# Nanobody substitutions at the WrbA interface

The target is the bacterial flavoprotein WrbA. The binding site combines a helix near its C-terminus, part of an earlier helix and neighboring loops, and presents both hydrophobic and acidic side chains.

Target sequence: MKRLLIVYHTQSGHTGQLADAVKAGADTADGVTVRCLKAFDAGVDDLAQCDALLLGTPENFGYMSGALKDFFDRTYYPLEGQLTGLPFALFISAGNDGTNAVREIRRIATGYGWREVSEPHIARGDVQPADIEACHALGAAMAEGLAMGIF

Starting nanobody: EVQLQASGGGLVQAGGSLRLSCAASGRTYIIAYTAWFRQAPGKEREFVTAIRWRDGSTSYTDSVKGRFTISRDNAKNTVYLEMNSLKPEDTAVYYCATSILLLAGLEEDDDRYNYWGQGTQVTVSS

The two are predicted to dock like this:
Amino acid sequence: MKRLLIVYHTQSGHTGQLADAVKAGADTADGVTVRCLKAFDAGVDDLAQCDALLLGTPENFGYMSGALKDFFDRTYYPLEGQLTGLPFALFISAGNDGTNAVREIRRIATGYGWREVSEPHIARGDVQPADIEACHALGAAMAEGLAMGIF
Amino acid sequence: EVQLQASGGGLVQAGGSLRLSCAASGRTYIIAYTAWFRQAPGKEREFVTAIRWRDGSTSYTDSVKGRFTISRDNAKNTVYLEMNSLKPEDTAVYYCATSILLLAGLEEDDDRYNYWGQGTQVTVSS
């Protein structure tokens, strides 16, 4: 059975709301096991076992959260060369931008050889119903794509 | 789990107009893009146009720019193709297709589309 891993960090709760929506969307697909972990709770074994990845973070000081960076710092070298082609997508909470967090995560993803398969969702300001809908759709699309074997 | 119904084809004189419809049903909330492709007899299937569901942004192959318009009715989960100033070379079976994935820069690649409708015939007489 295919495994979708969601890894996220939340400080104010905004990213947590997005992660809940992503998980709810992903749970609508059959034939996929969904695992959702905070970044500090996720590790090498979780990443090594997944078939697709969703990453969530606030943009703090124009960058990803320290917790998500810590996840990368702990998992990159142990799995270097082993995750080429892993499909991934992003969800971001931000004040008014979020694009630099996306850019910097993409740089790290290139190092792993991951493949970005959906546009990031960036929620700016307070989380709105449209952000919840977008993240639900993102989770569902990732899980459906994984179940169908299109990535 | 997405089903597409293409309709609106027919016979029209050169210079005329047609409107094609692509109605989506099922898990339509996972759709990211809808595109139209066409295939003339003896030719490979070719990209015509695509629309992104999130923001309505569009792309077109060069031969149809200014003549064809793609649009989406969010409430009906239906995408339309308005075809104006039709030419005999537009004669083809037109297919709508959807993708659940990011396509930026890959909209023309039919391998990227996950669900396909049945074709609808467009015939333009000279």

Numbering is sequential along each chain rather than by an antibody scheme. All structures and all effects on binding are computed, not measured. Each variant is compared with the template, the best design up to that point, and every substitution is in the nanobody.

## Y29L + R52Y

Y29L + R52Y ranks lower than the starting design. In CDR1, Tyr29 hydrogen-bonds to target Thr28 and rests against His136 and Ala140; in CDR2, Arg52 forms a salt bridge with target Glu119. The variant gives no reliable pose, plausibly because leucine lacks the hydroxyl and tyrosine the charge.

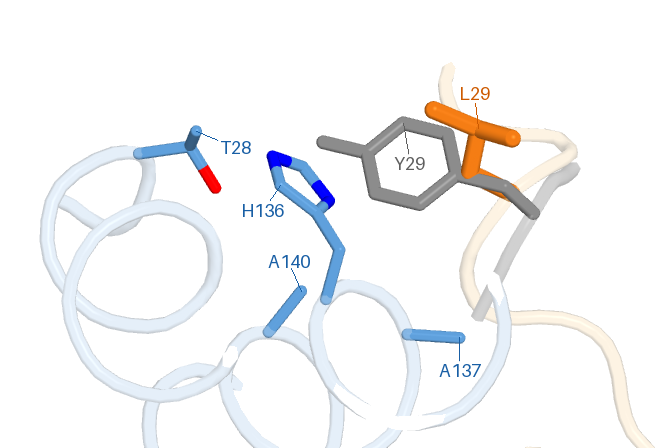
Y29L near target Thr28, His136 and Ala140, with the old side chain gray, the new one orange and target residues blue. The close-ups each come from a single predicted structure, whose polar contacts are dashed; a bond that most other predictions lack is treated as absent in the text.

## L102A + N114I

Predicted affinity decreases with L102A + N114I. Both CDR3 residues make only glancing contact, Leu102 with target Val117 and Glu119, and Asn114 with target Ile150. Such light contacts do not explain why the variant has no dependable placement.

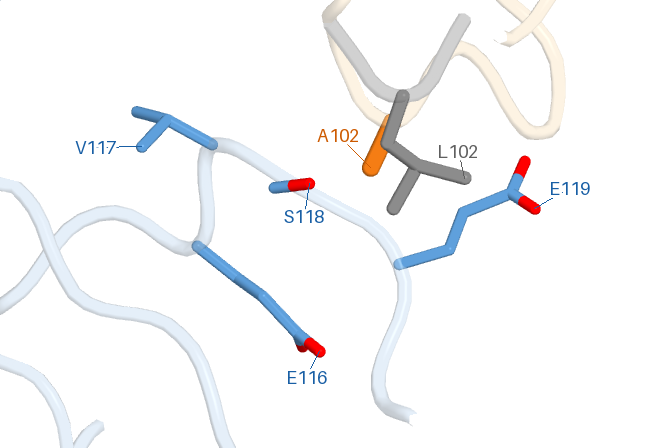
L102A beside target residues Glu116 to Glu119.

## L102H + N114F

L102H + N114F is also predicted to bind more weakly. Aromatic rings at the same peripheral positions again leave the pose uncertain, so simply adding bulk does not appear to help.

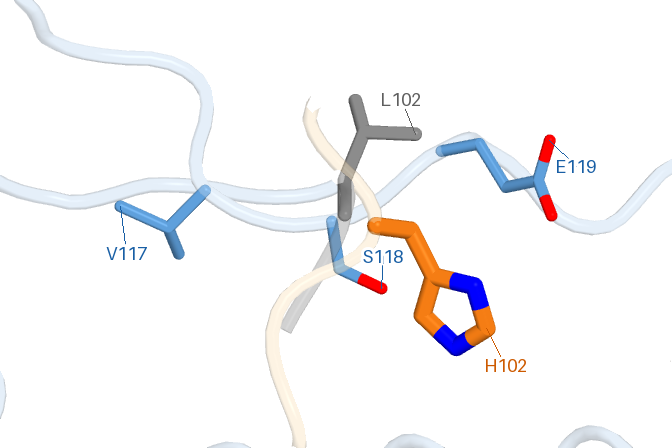
L102H beside target Val117, Ser118 and Glu119.

## Y33R + L103P

Y33R + L103P is predicted to bind more tightly and becomes the template. CDR1 Tyr33 grazes target Glu119, whereas Arg33 has no persistent contact. In CDR3, Pro103 lightly touches target Val117 and Ser118, which Leu103 does not.

The neighboring Leu102 gains backbone hydrogen bonds to target Ser118 and to the Glu119 main chain, while Ile30 loses contact with target Ala141. Proline may hold CDR3 in a shape suited to this pairing, and arginine may complement the acidic surface, but their contributions are not separated.

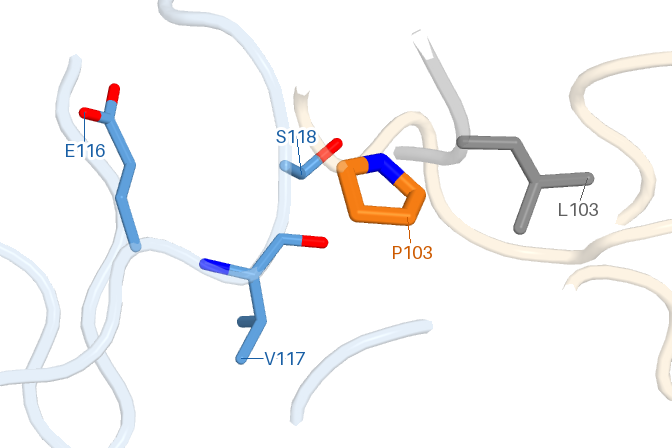
L103P beside target Glu116, Val117 and Ser118.

## I30Y + R52K

Predicted binding is reduced by I30Y + R52K. CDR1 Tyr30 lies against target Ala140 and Glu144 just as Ile30 does, and Lys52 keeps the salt bridge to target Glu119. The contacts leave the decline unexplained.

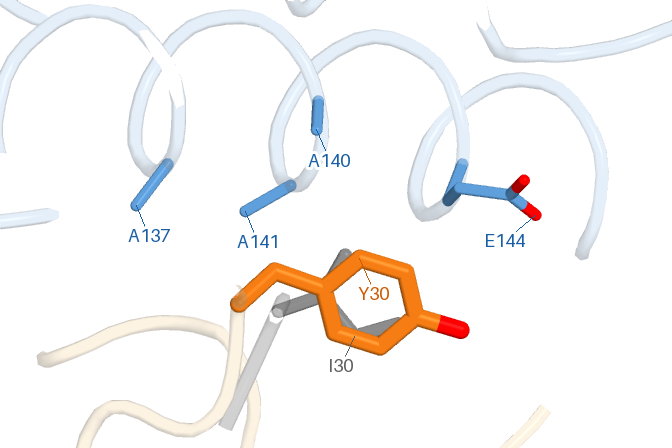
I30Y near target Ala140, Ala141 and Glu144.

## L101W + L102R

L101W + L102R ranks much lower and yields no credible pose. In the template, CDR3 Leu101 nestles among target Val117, Ser118, Ala141, Met142 and Phe151, a mostly hydrophobic pocket that tryptophan probably overfills. Arginine could in principle pair with target Glu119, but it may also disturb the backbone bonds made by Leu102.

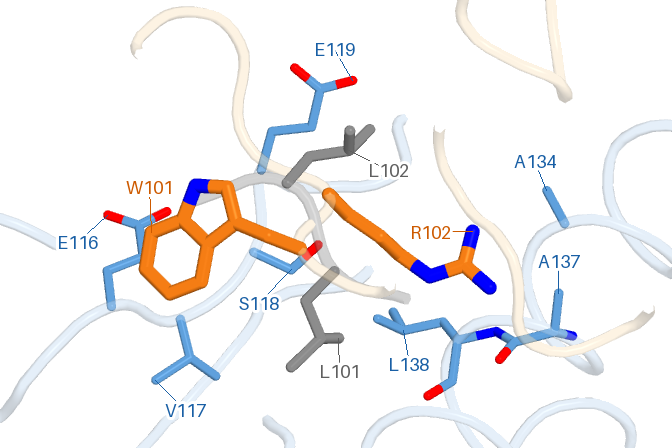
L101W + L102R laid onto the template's pose, near target Val117, Ser118, Glu119 and Leu138.

## I30V + L102V

I30V + L102V is less likely to bind, by the model. The shorter Val30 keeps target Ala140 but no longer reaches Glu144. Val102 retains the packing and main-chain bond with target Glu119 but loses the bond to Ser118. A new hydrogen bond from CDR2 Arg54 to target His121 apparently does not compensate.

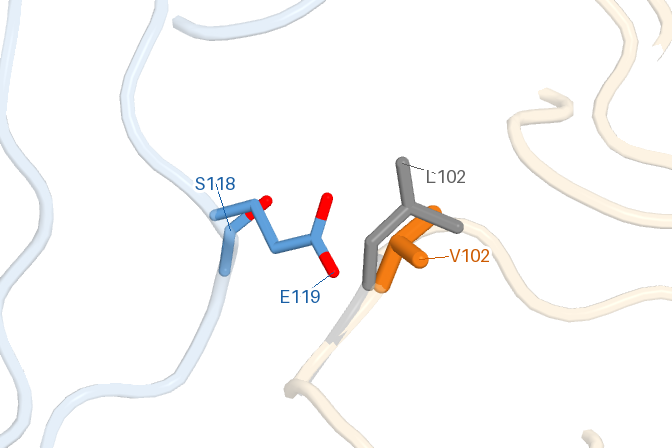
L102V beside target Ser118 and Glu119.

## Y29H + I100D

Predicted affinity falls sharply with Y29H + I100D, and the pose is unresolved. Histidine may be too short to reproduce the Tyr29 bond to target Thr28. CDR3 Ile100 sits against target Ala141, Glu144 and Ile150, so aspartate would put a negative charge beside both nonpolar groups and another carboxylate.

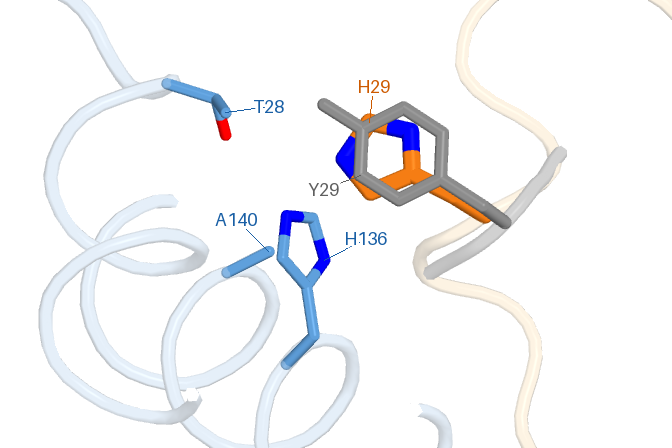
Y29H laid onto the template's pose, near target Thr28, His136 and Ala140.

## R52G + L101W

R52G + L101W is predicted to bind far more weakly, again without a reliable pose. Glycine cannot form the salt bridge to target Glu119. Tryptophan at 101 accompanies a large loss for the second time, consistent with a pocket of limited size, although it is never tested alone.

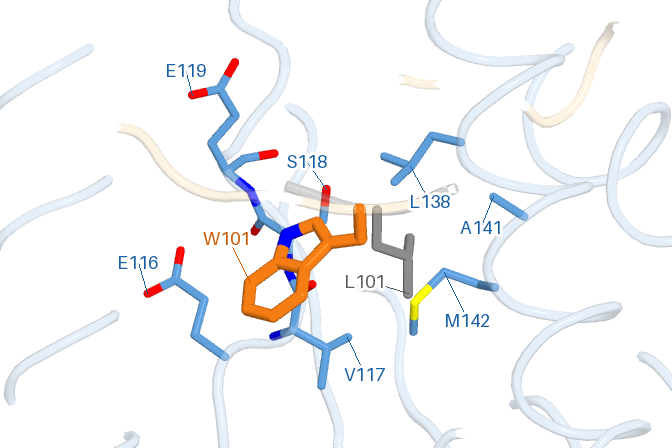
L101W laid onto the template's pose, near target Val117, Ala141 and Met142.

## S99A + D109N

S99A + D109N ranks higher and is carried forward as the template. Neither CDR3 position has a stable target contact before or after, so any explanation is indirect. Alanine may favor the bound loop shape, or removing a negative charge may ease the approach to an acidic site.

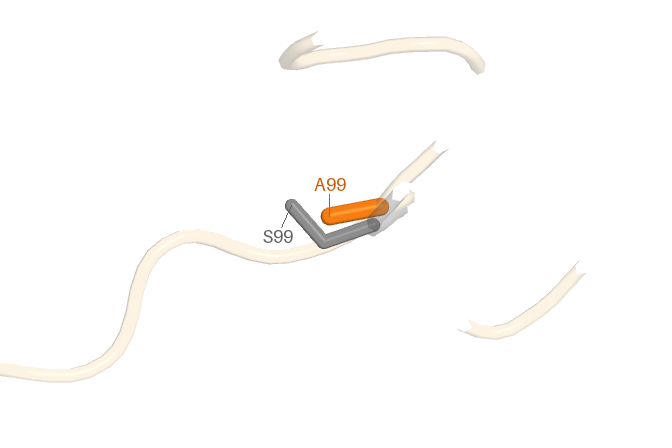
S99A, with no target residue close enough to be drawn.

## L106G + E108Q

Predicted affinity increases with L106G + E108Q, which becomes the template. These CDR3 positions also make no lasting contact with the target in either form. Glutamine removes another negative charge and glycine allows more backbone conformations; either could help, but the contacts offer no evidence.

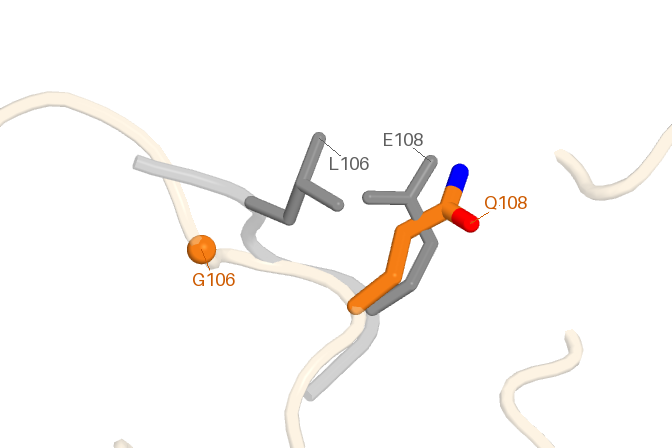
L106G + E108Q, with no target residue near enough to appear.

## R27M + R54Y

Predicted binding is greatly reduced by R27M + R54Y, for which no trustworthy pose emerges. CDR1 Arg27 hydrogen-bonds to target Thr28 and forms a salt bridge with Glu144, roles that methionine cannot fill. Arg54 leans on target Ala134. Losing both positive charges probably also weakens attraction to the site's glutamates.

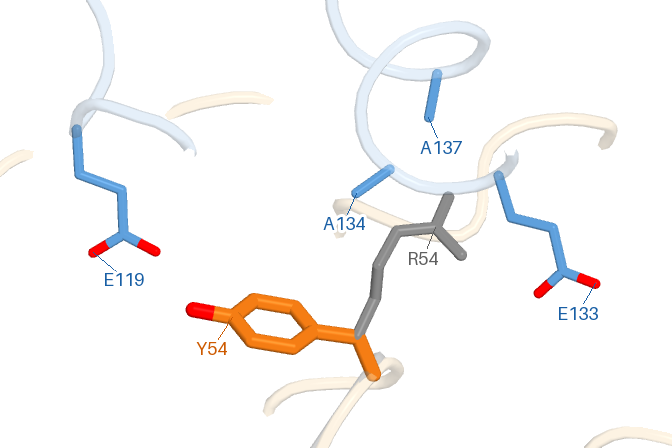
R54Y laid onto the template's pose, near target Glu119, Glu133 and Ala134.

## L101Q + P103L

L101Q + P103L is much less likely to bind, by the model, and its placement is uncertain. Glutamine would bring a polar amide into the hydrophobic pocket that Leu101 fills. Restoring Leu103 also removes the proline that rests on target Val117 and may brace the loop.

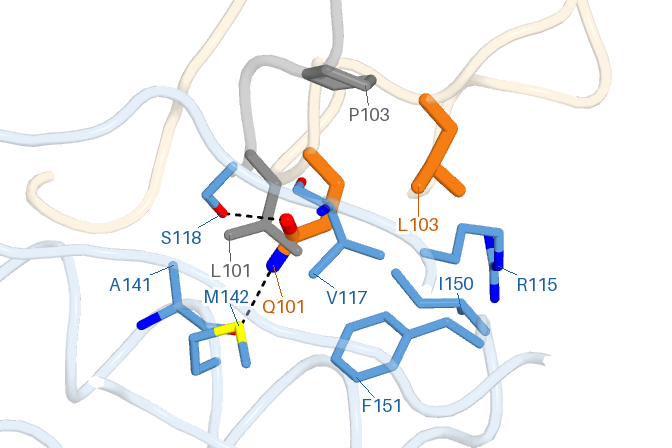
L101Q + P103L near target Val117, Met142 and Phe151.

## I30V + L102S

I30V + L102S ranks far lower. Val30 again falls short of target Glu144. Ser102 keeps the main-chain bond to target Glu119 but loses the packing there and the bond to Ser118.

Although Ala104 gains contact with target Glu119, framework Glu1 loses its backbone bond to target Glu144, Ile100 leaves target Ala141, and Leu101 leaves target Ser118. These scattered losses suggest that the whole interface loosens.

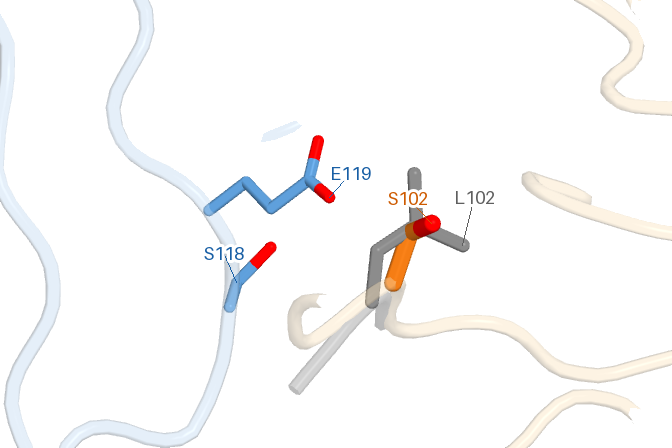
L102S beside target Ser118 and Glu119.

## I100L + P103L

Predicted affinity drops steeply with I100L + P103L. Leu100 keeps target Glu144 but not Ala141, while Leu103 still touches target Val117. The backbone bonds from Glu1 to target Glu144 and from Leu102 to target Ser118 disappear. The latter loss fits a bracing role for Pro103, though the altered branching at 100 could also be responsible.

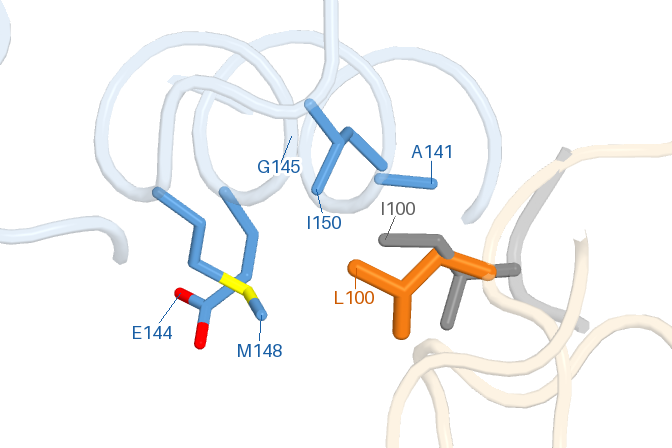
I100L near target Ala141, Glu144 and Ile150.

## L101I + N114D

L101I + N114D is predicted to bind much more weakly and has no settled pose. Isoleucine is as hydrophobic as leucine, but branches closer to the backbone and may fit the pocket poorly. Asn114 only brushes target Met148 and Ile150, yet aspartate there adds negative charge near an acidic site.

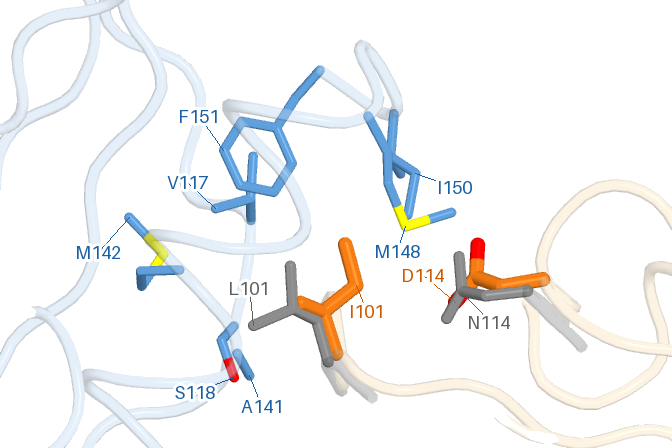
L101I + N114D near target Val117, Met142, Met148 and Ile150.

## I30V + R54L

I30V + R54L ranks lower. Leu54 contacts target Glu133 as well as Ala134, and Tyr29 gains packing against target Thr28, but Val30 once more loses target Glu144. That loss and the missing positive charge at 54 may outweigh the added contacts.

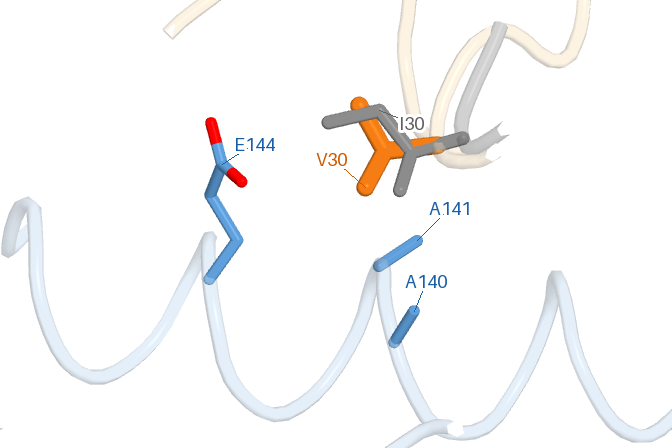
I30V near target Ala140, Ala141 and Glu144.

## What the predictions favor against WrbA

The best design carries Y33R + S99A + L103P + L106G + E108Q + D109N. It ranks far higher than the starting nanobody, and its interface is modelled with confidence.

Final sequence: EVQLQASGGGLVQAGGSLRLSCAASGRTYIIARTAWFRQAPGKEREFVTAIRWRDGSTSYTDSVKGRFTISRDNAKNTVYLEMNSLKPEDTAVYYCATAILLPAGGEQNDDRYNYWGQGTQVTVSS

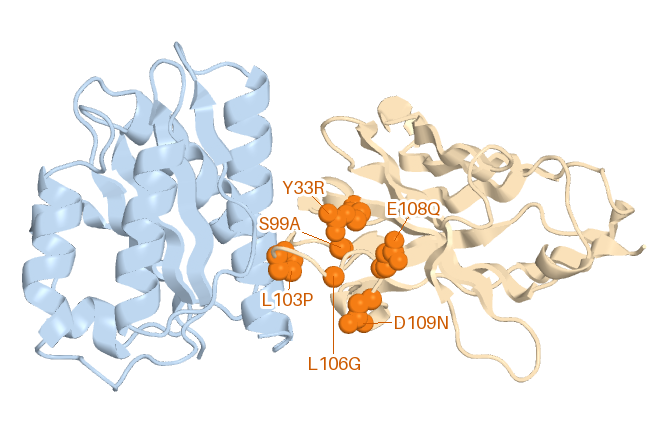
The final complex, with the target pale blue, the nanobody pale orange and side chains that differ from the start as orange spheres.

Because substitutions come in pairs, preferences at single positions remain inferences. The predictions favor an aliphatic CDR3 core: Ile100 against target Ala141 and Glu144, Leu101 in the pocket lined by target Val117, Met142 and Phe151, and Leu102 bonding through its backbone to target Ser118 and Glu119, with Pro103 beside it.

Around this core, they favor nanobody Arg27 and Arg52 opposite target Glu144 and Glu119, respectively, and Arg54 against target Ala134. Nanobody Tyr29 supplies a ring and hydroxyl near target His136 and Thr28, and Ile30 has the length to span target Ala140 and Glu144. Nanobody Tyr115, never varied, hydrogen-bonds to target Glu144 and covers Met148.

Changes to avoid include bulky, polar or differently branched residues at nanobody position 101, shorter ones at 30 and 102, loss of Pro103 or the interface arginines, and added acidic groups. The predicted gains come from positions with little or no direct contact, and each improving pair makes the nanobody's net charge more positive while leaving its main contact residues in place.